The target is an ankyrin repeat protein from Phytophthora parasitica.

Target sequence: MDGAAALGKLDLLKRLHSNIPEDCSNAAFVNAAANRHLNVLEWLYEFYLQRANPAEEIIRAAECGYMDIVRFLNRK

Starting minibinder: SPSPKQKAIAKRAKAAISKQVVKYKKKLDKLEAGEEDDDDDDEGATPESLKRTLKELKSIAKKFQNIINN

Folding the sequences together gives this model.
Amino acid sequence: MDGAAALGKLDLLKRLHSNIPEDCSNAAFVNAAANRHLNVLEWLYEFYLQRANPAEEIIRAAECGYMDIVRFLNRK
Amino acid sequence: SPSPKQKAIAKRAKAAISKQVVKYKKKLDKLEAGEEDDDDDDEGATPESLKRTLKELKSIAKKFQNIINN
Repeated sequence: MDGAAALGKLDLLKRLHSNIPEDCSNAAFVNAAANRHLNVLEWLYEFYLQRANPAEEIIRAAECGYMDIVRFLNRK
Repeated sequence: SPSPKQKAIAKRAKAAISKQVVKYKKKLDKLEAGEEDDDDDDEGATPESLKRTLKELKSIAKKFQNIINN
């Protein structure tokens, strides 16, 4: 799941979630944030909230200048 | 109360946000002065949108500063 999150492949993430035991870590959240995949990050917050770490995710998004991601994470 | 690790993370976050404040303030100043680069406006930047973004960034930086100070 971490690689699919980095590549913004939400359909792949949904299939992995449905067919395989959960294998999501906070790395998937950071990867989505660092690569500006807001749709992936939104989905991860819905289904894997327990793995979220907003502060680390905000740092990565802010360093890259991704204001849409920073704004989303600030609401969390 | 925030731990020393949480404060260190907050310092990093504030620094990253502050760099974006400087960047957006420079862009706003150029637009208000009537200066336009030939750069593509991929951000959809207007003075109003930039002011809103700056307000949001400053609010976020303040939240992290409160963690640092606590």

Every structure and binding effect here is computed rather than measured.

## Candidate 1

Predicted engagement of the target by the Gln20Ile + Tyr24Asp variant wanes sharply. In the starting design, both residues lie on binder helix 1, where Gln20 grazes target Ala62 and Gly65, and Tyr24 grazes target Gly65 and Met67. The variant has no reliable pose. A carboxylate may be unwelcome beside this uncharged patch, but the two edits cannot be judged separately. The starting design remains the running best.

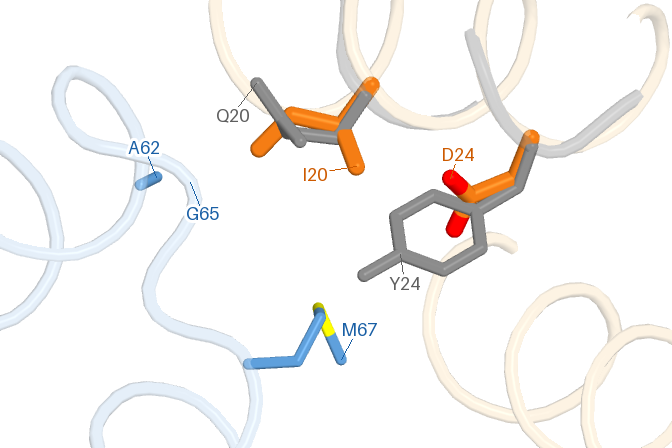
Gln20Ile + Tyr24Asp laid onto the earlier pose near target Ala62, Gly65 and Met67, with old side chains gray, new ones orange and target residues blue. Dashes in these pictures mark polar contacts in a single prediction; the text goes by what most predictions agree on, which may be fewer bonds.

## Candidate 2

For the Gln20Asn variant, the predicted affinity declines. Asparagine keeps the amide but is one methylene shorter than a glutamine that only just reaches target Ala62 and Gly65. Lost reach is a plausible cause, although the modelled complex is too uncertain to show it. The edit is dropped.

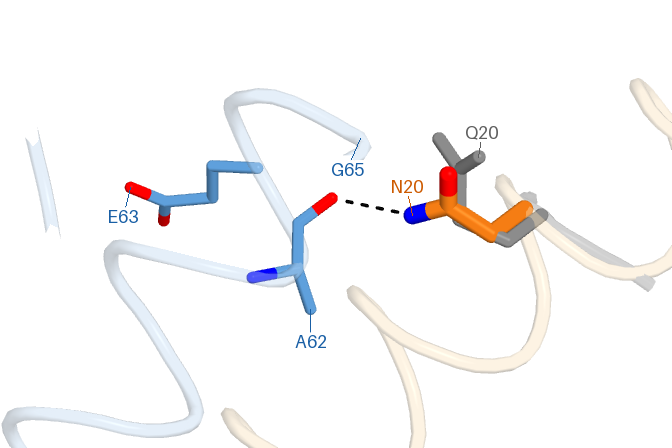
Gln20Asn beside target Ala62, Glu63 and Gly65.

## Candidate 3

Per the model, binding after Ile9Gln + Gln20Tyr moves downward from the running best. Binder Ile9, early in helix 1, rests against target Ala55, and glutamine makes that position longer and polar. Tyrosine brings a large ring to the position facing target Ala62 and Gly65. With no dependable placement of the variant, either edit could be responsible, and neither is kept.

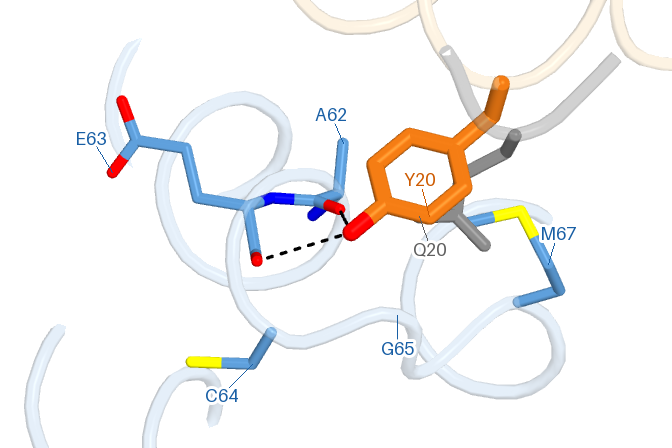
Gln20Tyr with target Ala62, Glu63, Cys64, Gly65 and Met67.

## Candidate 4

Ile60Val, applied to this binder, is predicted to yield a looser complex. Ile60 on binder helix 2 lies against target Asn74. Valine keeps the branched, nonpolar character with one carbon fewer, so the contact may need the full length of isoleucine. The new contacts cannot be assigned with confidence, and Ile60 stays.

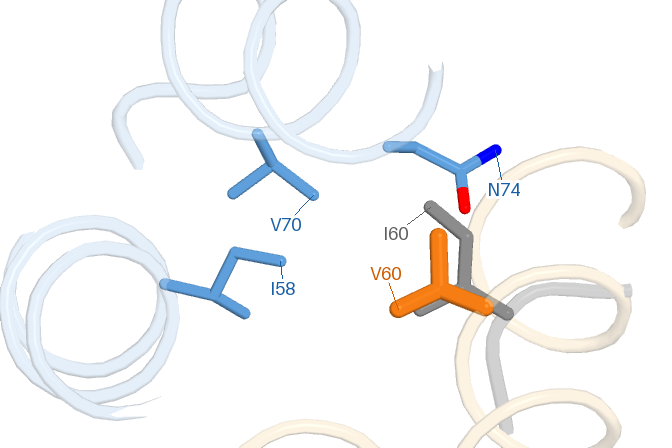
Ile60Val near target Ile58, Val70 and Asn74.

## Candidate 5

Lys63Gln and its computed consequence for complex formation: a large loss. Lys63 on binder helix 2 donates a hydrogen bond to target Asn74. Glutamine can also form hydrogen bonds, yet the variant finds no convincing pose. This suggests that the reach or positive charge of lysine matters, and it is retained.

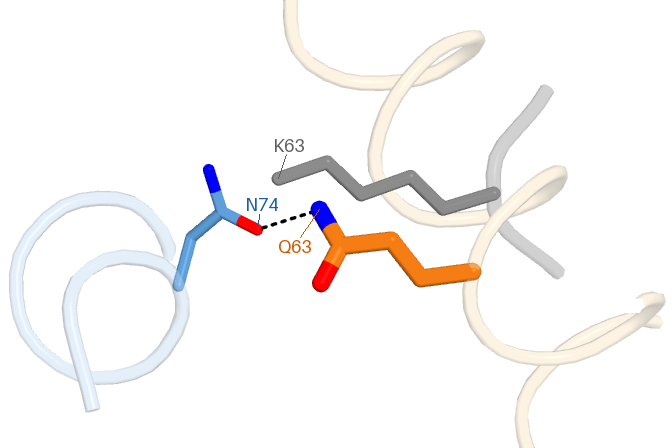
Lys63Gln next to target Asn74.

## Candidate 6

Modelled engagement by the Pro47Val + Phe64Leu variant falls steeply. Both sites are on binder helix 2, where Pro47 makes no lasting target contact and Phe64 leans on target Ile58. Leucine offers less nonpolar surface than the ring, while removing proline could alter how the helix begins. The uncertain structure cannot distinguish these explanations, and both edits are discarded.

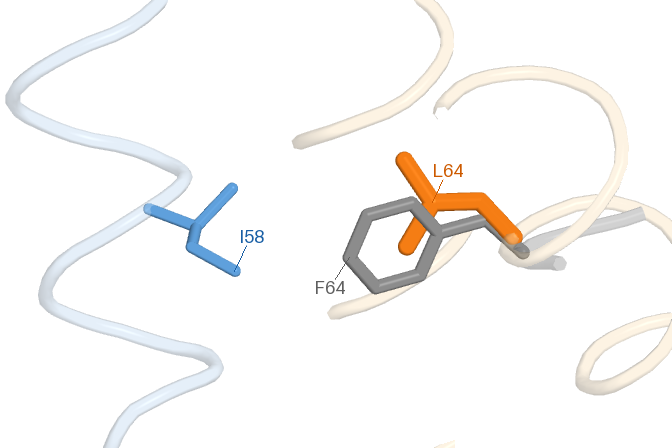
Phe64Leu beside target Ile58.

## Candidate 7

For the Tyr24Phe variant, the computed affinity drops. The edit removes only the hydroxyl from a binder ring that brushes target Gly65 and Met67. Those faint contacts do not explain the loss, and no trustworthy new pose is available. Tyr24 stays.

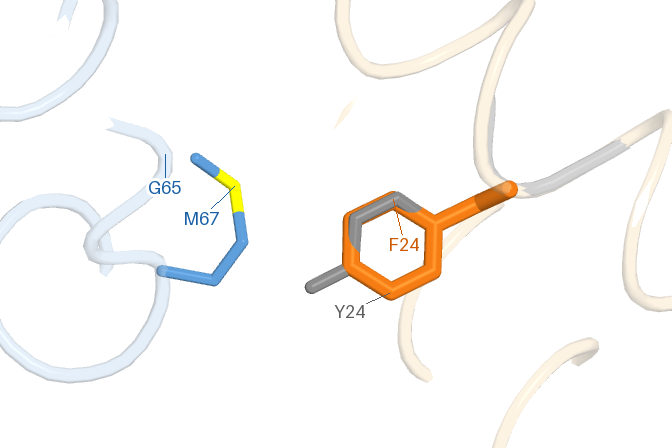
Tyr24Phe with target Gly65 and Met67.

## Candidate 8

Per the model, binding after Gln20Leu moves far upward. Where glutamine only skims target Ala62 and Gly65, leucine settles against both. These small residues present a surface with little for an amide side chain to pair with, so covering it with hydrocarbon probably pays. Shape may count too, since isoleucine and tyrosine brought no gain here, though each came with a second edit. This variant becomes the running best.

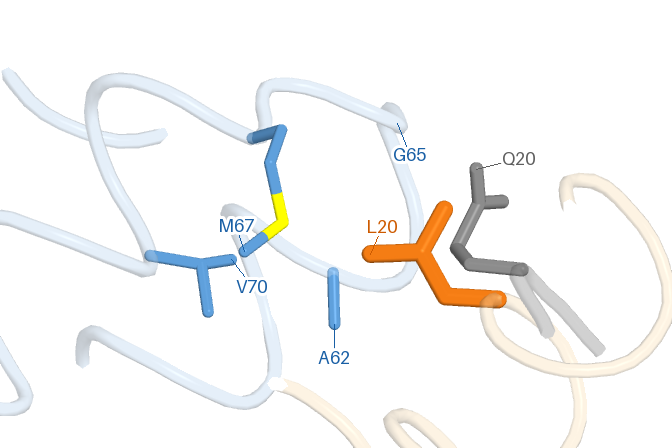
Gln20Leu among target Ala62, Gly65, Met67 and Val70.

## Candidate 9

Ile9Val yields a binder predicted to be about equivalent to the running best. Valine sits against target Ala55 just as isoleucine does, so the extra carbon appears dispensable here, unlike at binder position 60. The edit is not carried forward.

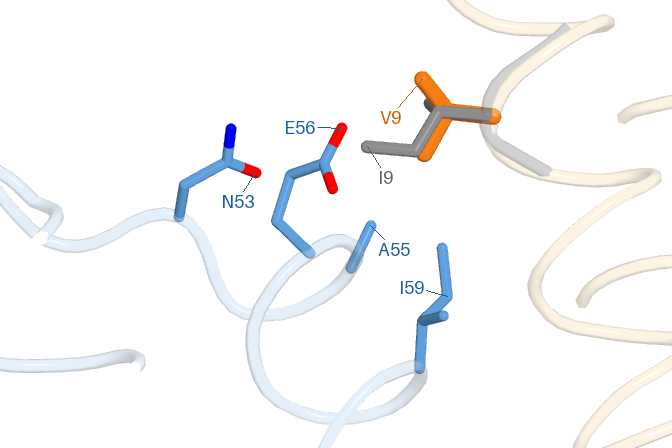
Ile9Val near target Asn53, Ala55, Glu56 and Ile59.

## Candidate 10

The predicted consequence of Ile9Thr + Lys23Arg for complex formation is a gain. Binder Thr9 keeps the contact with target Ala55 and also meets target Glu56, forming a hydrogen bond to it. Threonine is about the size of valine, with a hydroxyl suited to this polar neighbor.

Farther along helix 1, Lys23 hardly reaches target Gly65, whereas Arg23 hydrogen-bonds to the backbone of target Glu63. The unedited binder Thr53 also gains a hydrogen bond to target Arg71. The new bonds plausibly explain the improvement, but neither edit can be credited alone. Both join Leu20 in the running best.

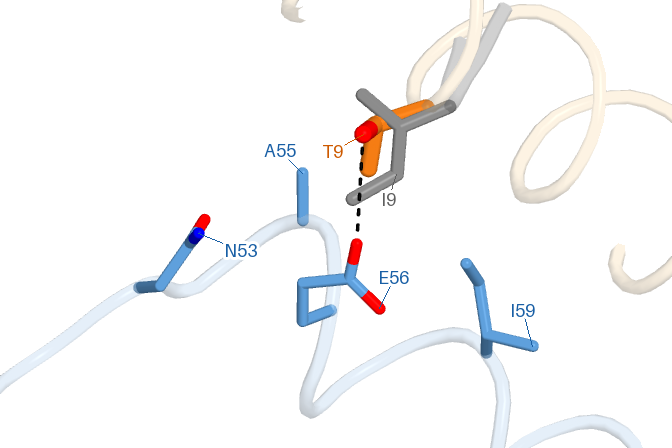
Ile9Thr with target Asn53, Ala55, Glu56 and Ile59.

## Candidate 11

Engagement by the Ile17Leu + Leu57Phe variant is predicted to weaken greatly. In the running best, Ile17 on helix 1 contacts target Ile58, and Leu57 on helix 2 contacts target Met67. Both replacements are still hydrophobic, so altered branching or added bulk may spoil a close fit. The variant cannot be placed reliably and is set aside.

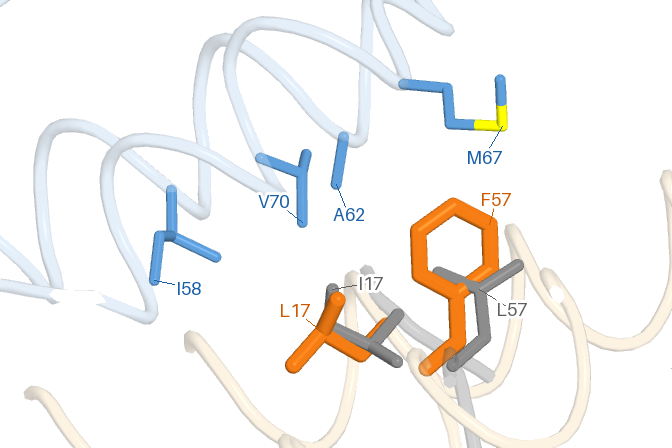
Ile17Leu + Leu57Phe near target Ile58, Ala62, Met67 and Val70.

## Candidate 12

For the Thr53Ile + Leu57Ile variant, the expected affinity declines severely. Both original binder residues press against target Met67, and Thr53 also hydrogen-bonds to target Arg71. Isoleucine removes the hydroxyl at position 53 and moves the branch closer to the backbone at position 57. Either could disturb this patch, but no credible pose shows which. Neither edit is kept.

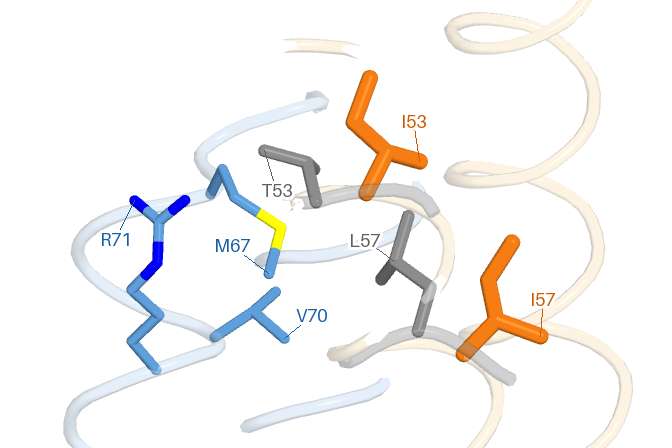
Thr53Ile + Leu57Ile laid onto the earlier pose, with target Met67, Val70 and Arg71.

## Candidate 13

Modelled binding after Arg23Phe + Tyr24Met moves downward relative to the running best. Binder Arg23 gives up its hydrogen bond to the backbone of target Glu63, and Tyr24 its light touch on target Gly65 and Met67. Neither replacement holds a steady contact, and the bond from binder Thr53 to target Arg71 also disappears. The variant seems to shed polar contacts without gaining any packing in return, and it is dropped.

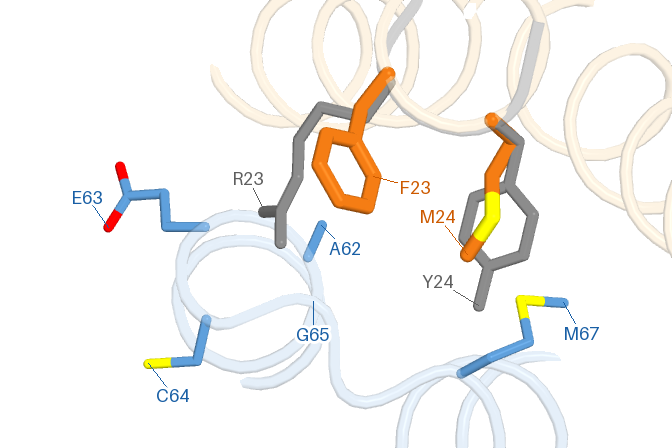
Arg23Phe + Tyr24Met beside target Ala62, Glu63, Cys64, Gly65 and Met67.

## Candidate 14

Lys26Arg + Asp42Glu yields a binder computed to be roughly on a par with the running best. Position 26 is on binder helix 1 and position 42 is in the connecting loop. Neither has a persistent target contact before or after, and both keep their charge, which fits the neutral result. The running best is unchanged.

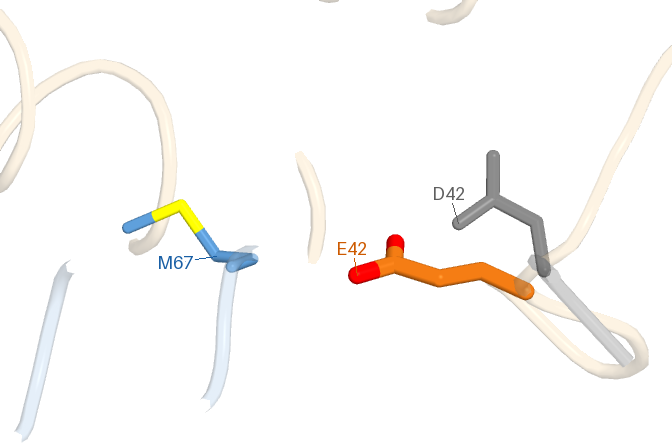
Asp42Glu shown with target Met67.

## Candidate 15

Ala13Val + Leu20Phe and its modelled consequence for complex formation: a heavy loss. On binder helix 1, Ala13 fits against target Ile59 and Leu20 against target Ala62. Both edits add bulk where the surfaces already meet, and valine also favors helices less than alanine does. Crowding is a reasonable guess, although the new pose is unresolved. Both edits are rejected.

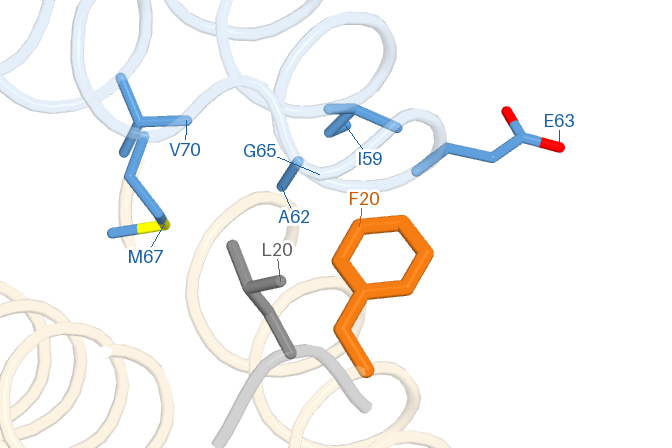
Leu20Phe among target Ile59, Ala62, Glu63, Gly65, Met67 and Val70.

## Candidate 16

Predicted engagement by the Phe64Val variant wanes drastically. In the running best, the Phe64 ring spans target Ala55 and Ile58. Valine is probably too short to cover them, and the variant has no well-defined binding pose. This single edit shows that the position matters in its own right, which Candidate 6 could only suggest. Phe64 stays.

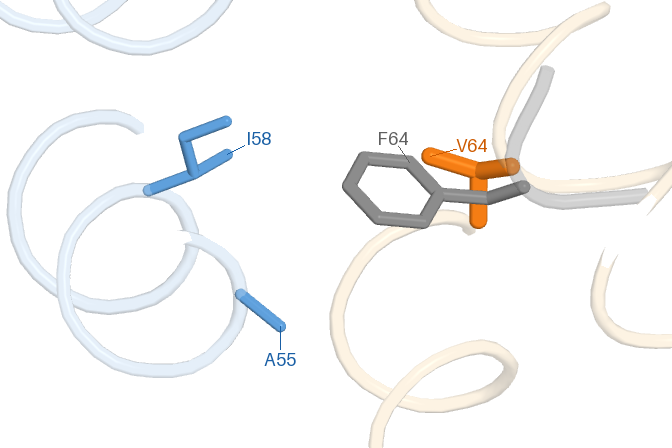
Phe64Val next to target Ala55 and Ile58.

## Candidate 17

For the Lys19Arg variant, the predicted affinity holds about steady. Lys19 on binder helix 1 has no regular partner on the target, while arginine just reaches target Glu63. Binder Leu20 also gains packing against target Gly65, and binder Tyr24 against target Met67. These additions bring no clear benefit, and the edit is not adopted.

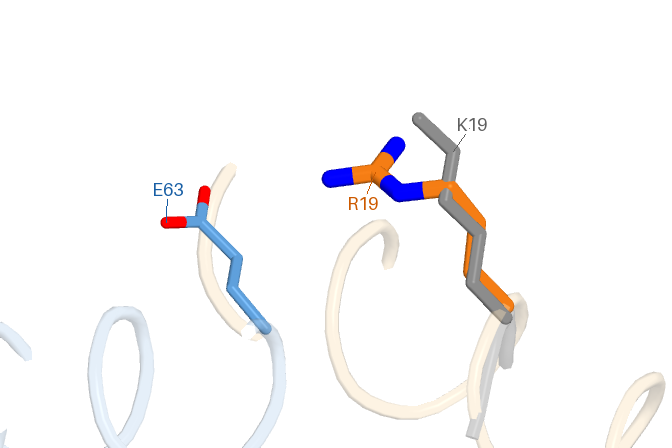
Lys19Arg near target Glu63.

## Candidate 18

Per the model, binding after Ala16Ser + Phe64Met moves far downward. Ala16 on binder helix 1 nestles against target Ile59, a nonpolar partner that may suit a serine hydroxyl poorly. Methionine replaces the flat ring over target Ala55 and Ile58 with a flexible chain. The result agrees with the other Phe64 replacements, but paired edits and a doubtful pose leave the cause open. Neither edit is kept.

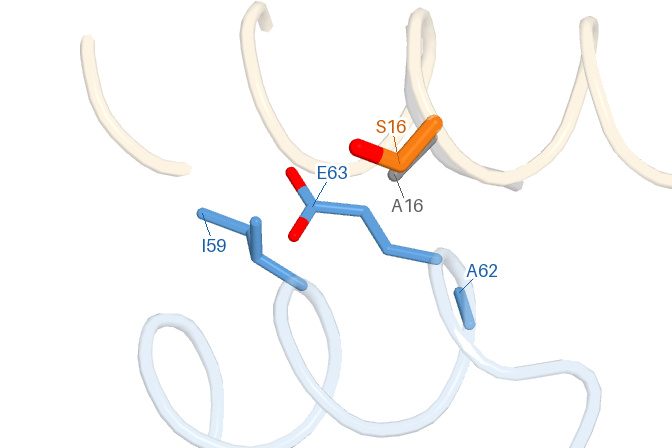
Ala16Ser with target Ile59, Ala62 and Glu63.

## Candidate 19

Asp29Ala yields a binder expected to perform much like the running best. Neither side chain at this helix 1 position makes sustained contact with the target, so the negative charge appears to matter little. The edit is left out.

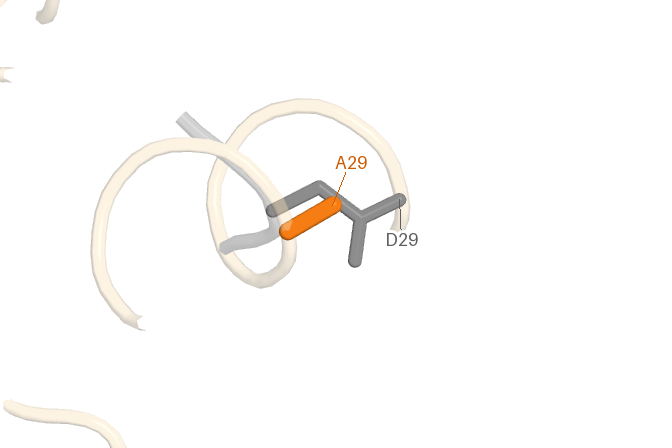
Asp29Ala, with no target residue close enough to be drawn.

## The overall best

The best design is Candidate 10, which carries Ile9Thr + Gln20Leu + Lys23Arg. It is predicted to bind far better than the starting design, and its interface is modelled with confidence.

Final sequence: SPSPKQKATAKRAKAAISKLVVRYKKKLDKLEAGEEDDDDDDEGATPESLKRTLKELKSIAKKFQNIINN

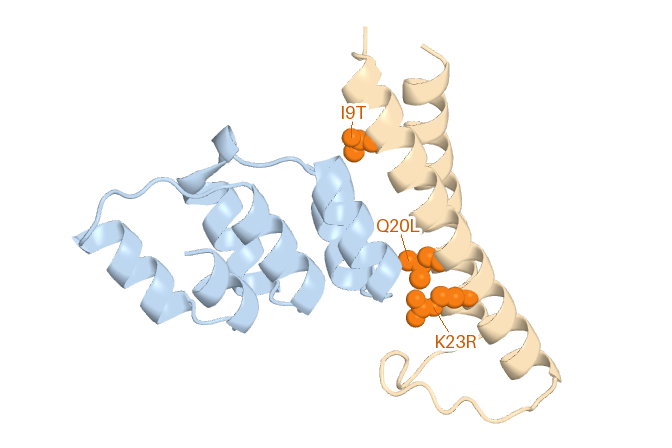
The whole final complex, with the target pale blue, the binder pale orange and the side chains from Ile9Thr + Gln20Leu + Lys23Arg as orange spheres.

## What this target wants

The predictions favor closely fitted nonpolar side chains along the target's helical surface. The clearest gain comes from leucine at binder position 20, against target Ala62. Binder Phe64 covers target Ala55 and Ile58, and every variant lacking that ring fares far worse. At binder position 60, isoleucine is preferred to valine against target Asn74. Binder Ala13 and Ala16 meet target Ile59, Ile17 meets target Ile58, and Leu57 meets target Met67. These four appear worth keeping, though they were changed only in paired edits.

Around that core, the predictions favor polar side chains that reach a partner. Binder Lys63 bonds to target Asn74, and glutamine is a poor substitute. Binder Thr9 and Arg23, favorable as a pair, bond to target Glu56 and the backbone of target Glu63, respectively, while binder Thr53 bonds to target Arg71. The final model also has salt bridges from binder Arg12 to target Glu56, binder Glu56 to target Arg71, and binder Asp41 to target Arg36, none of them probed by an edit.

The predictions argue against shortening the side chains at binder positions 60, 63 and 64, placing an amide at position 20, or replacing Tyr24 despite its faint contacts. Less directly, they discourage added bulk or altered branching in the core, even when the replacement is hydrophobic. The edits tried at binder positions 19, 26, 29 and 42, at or beyond the rim of the interface, leave predicted binding about the same.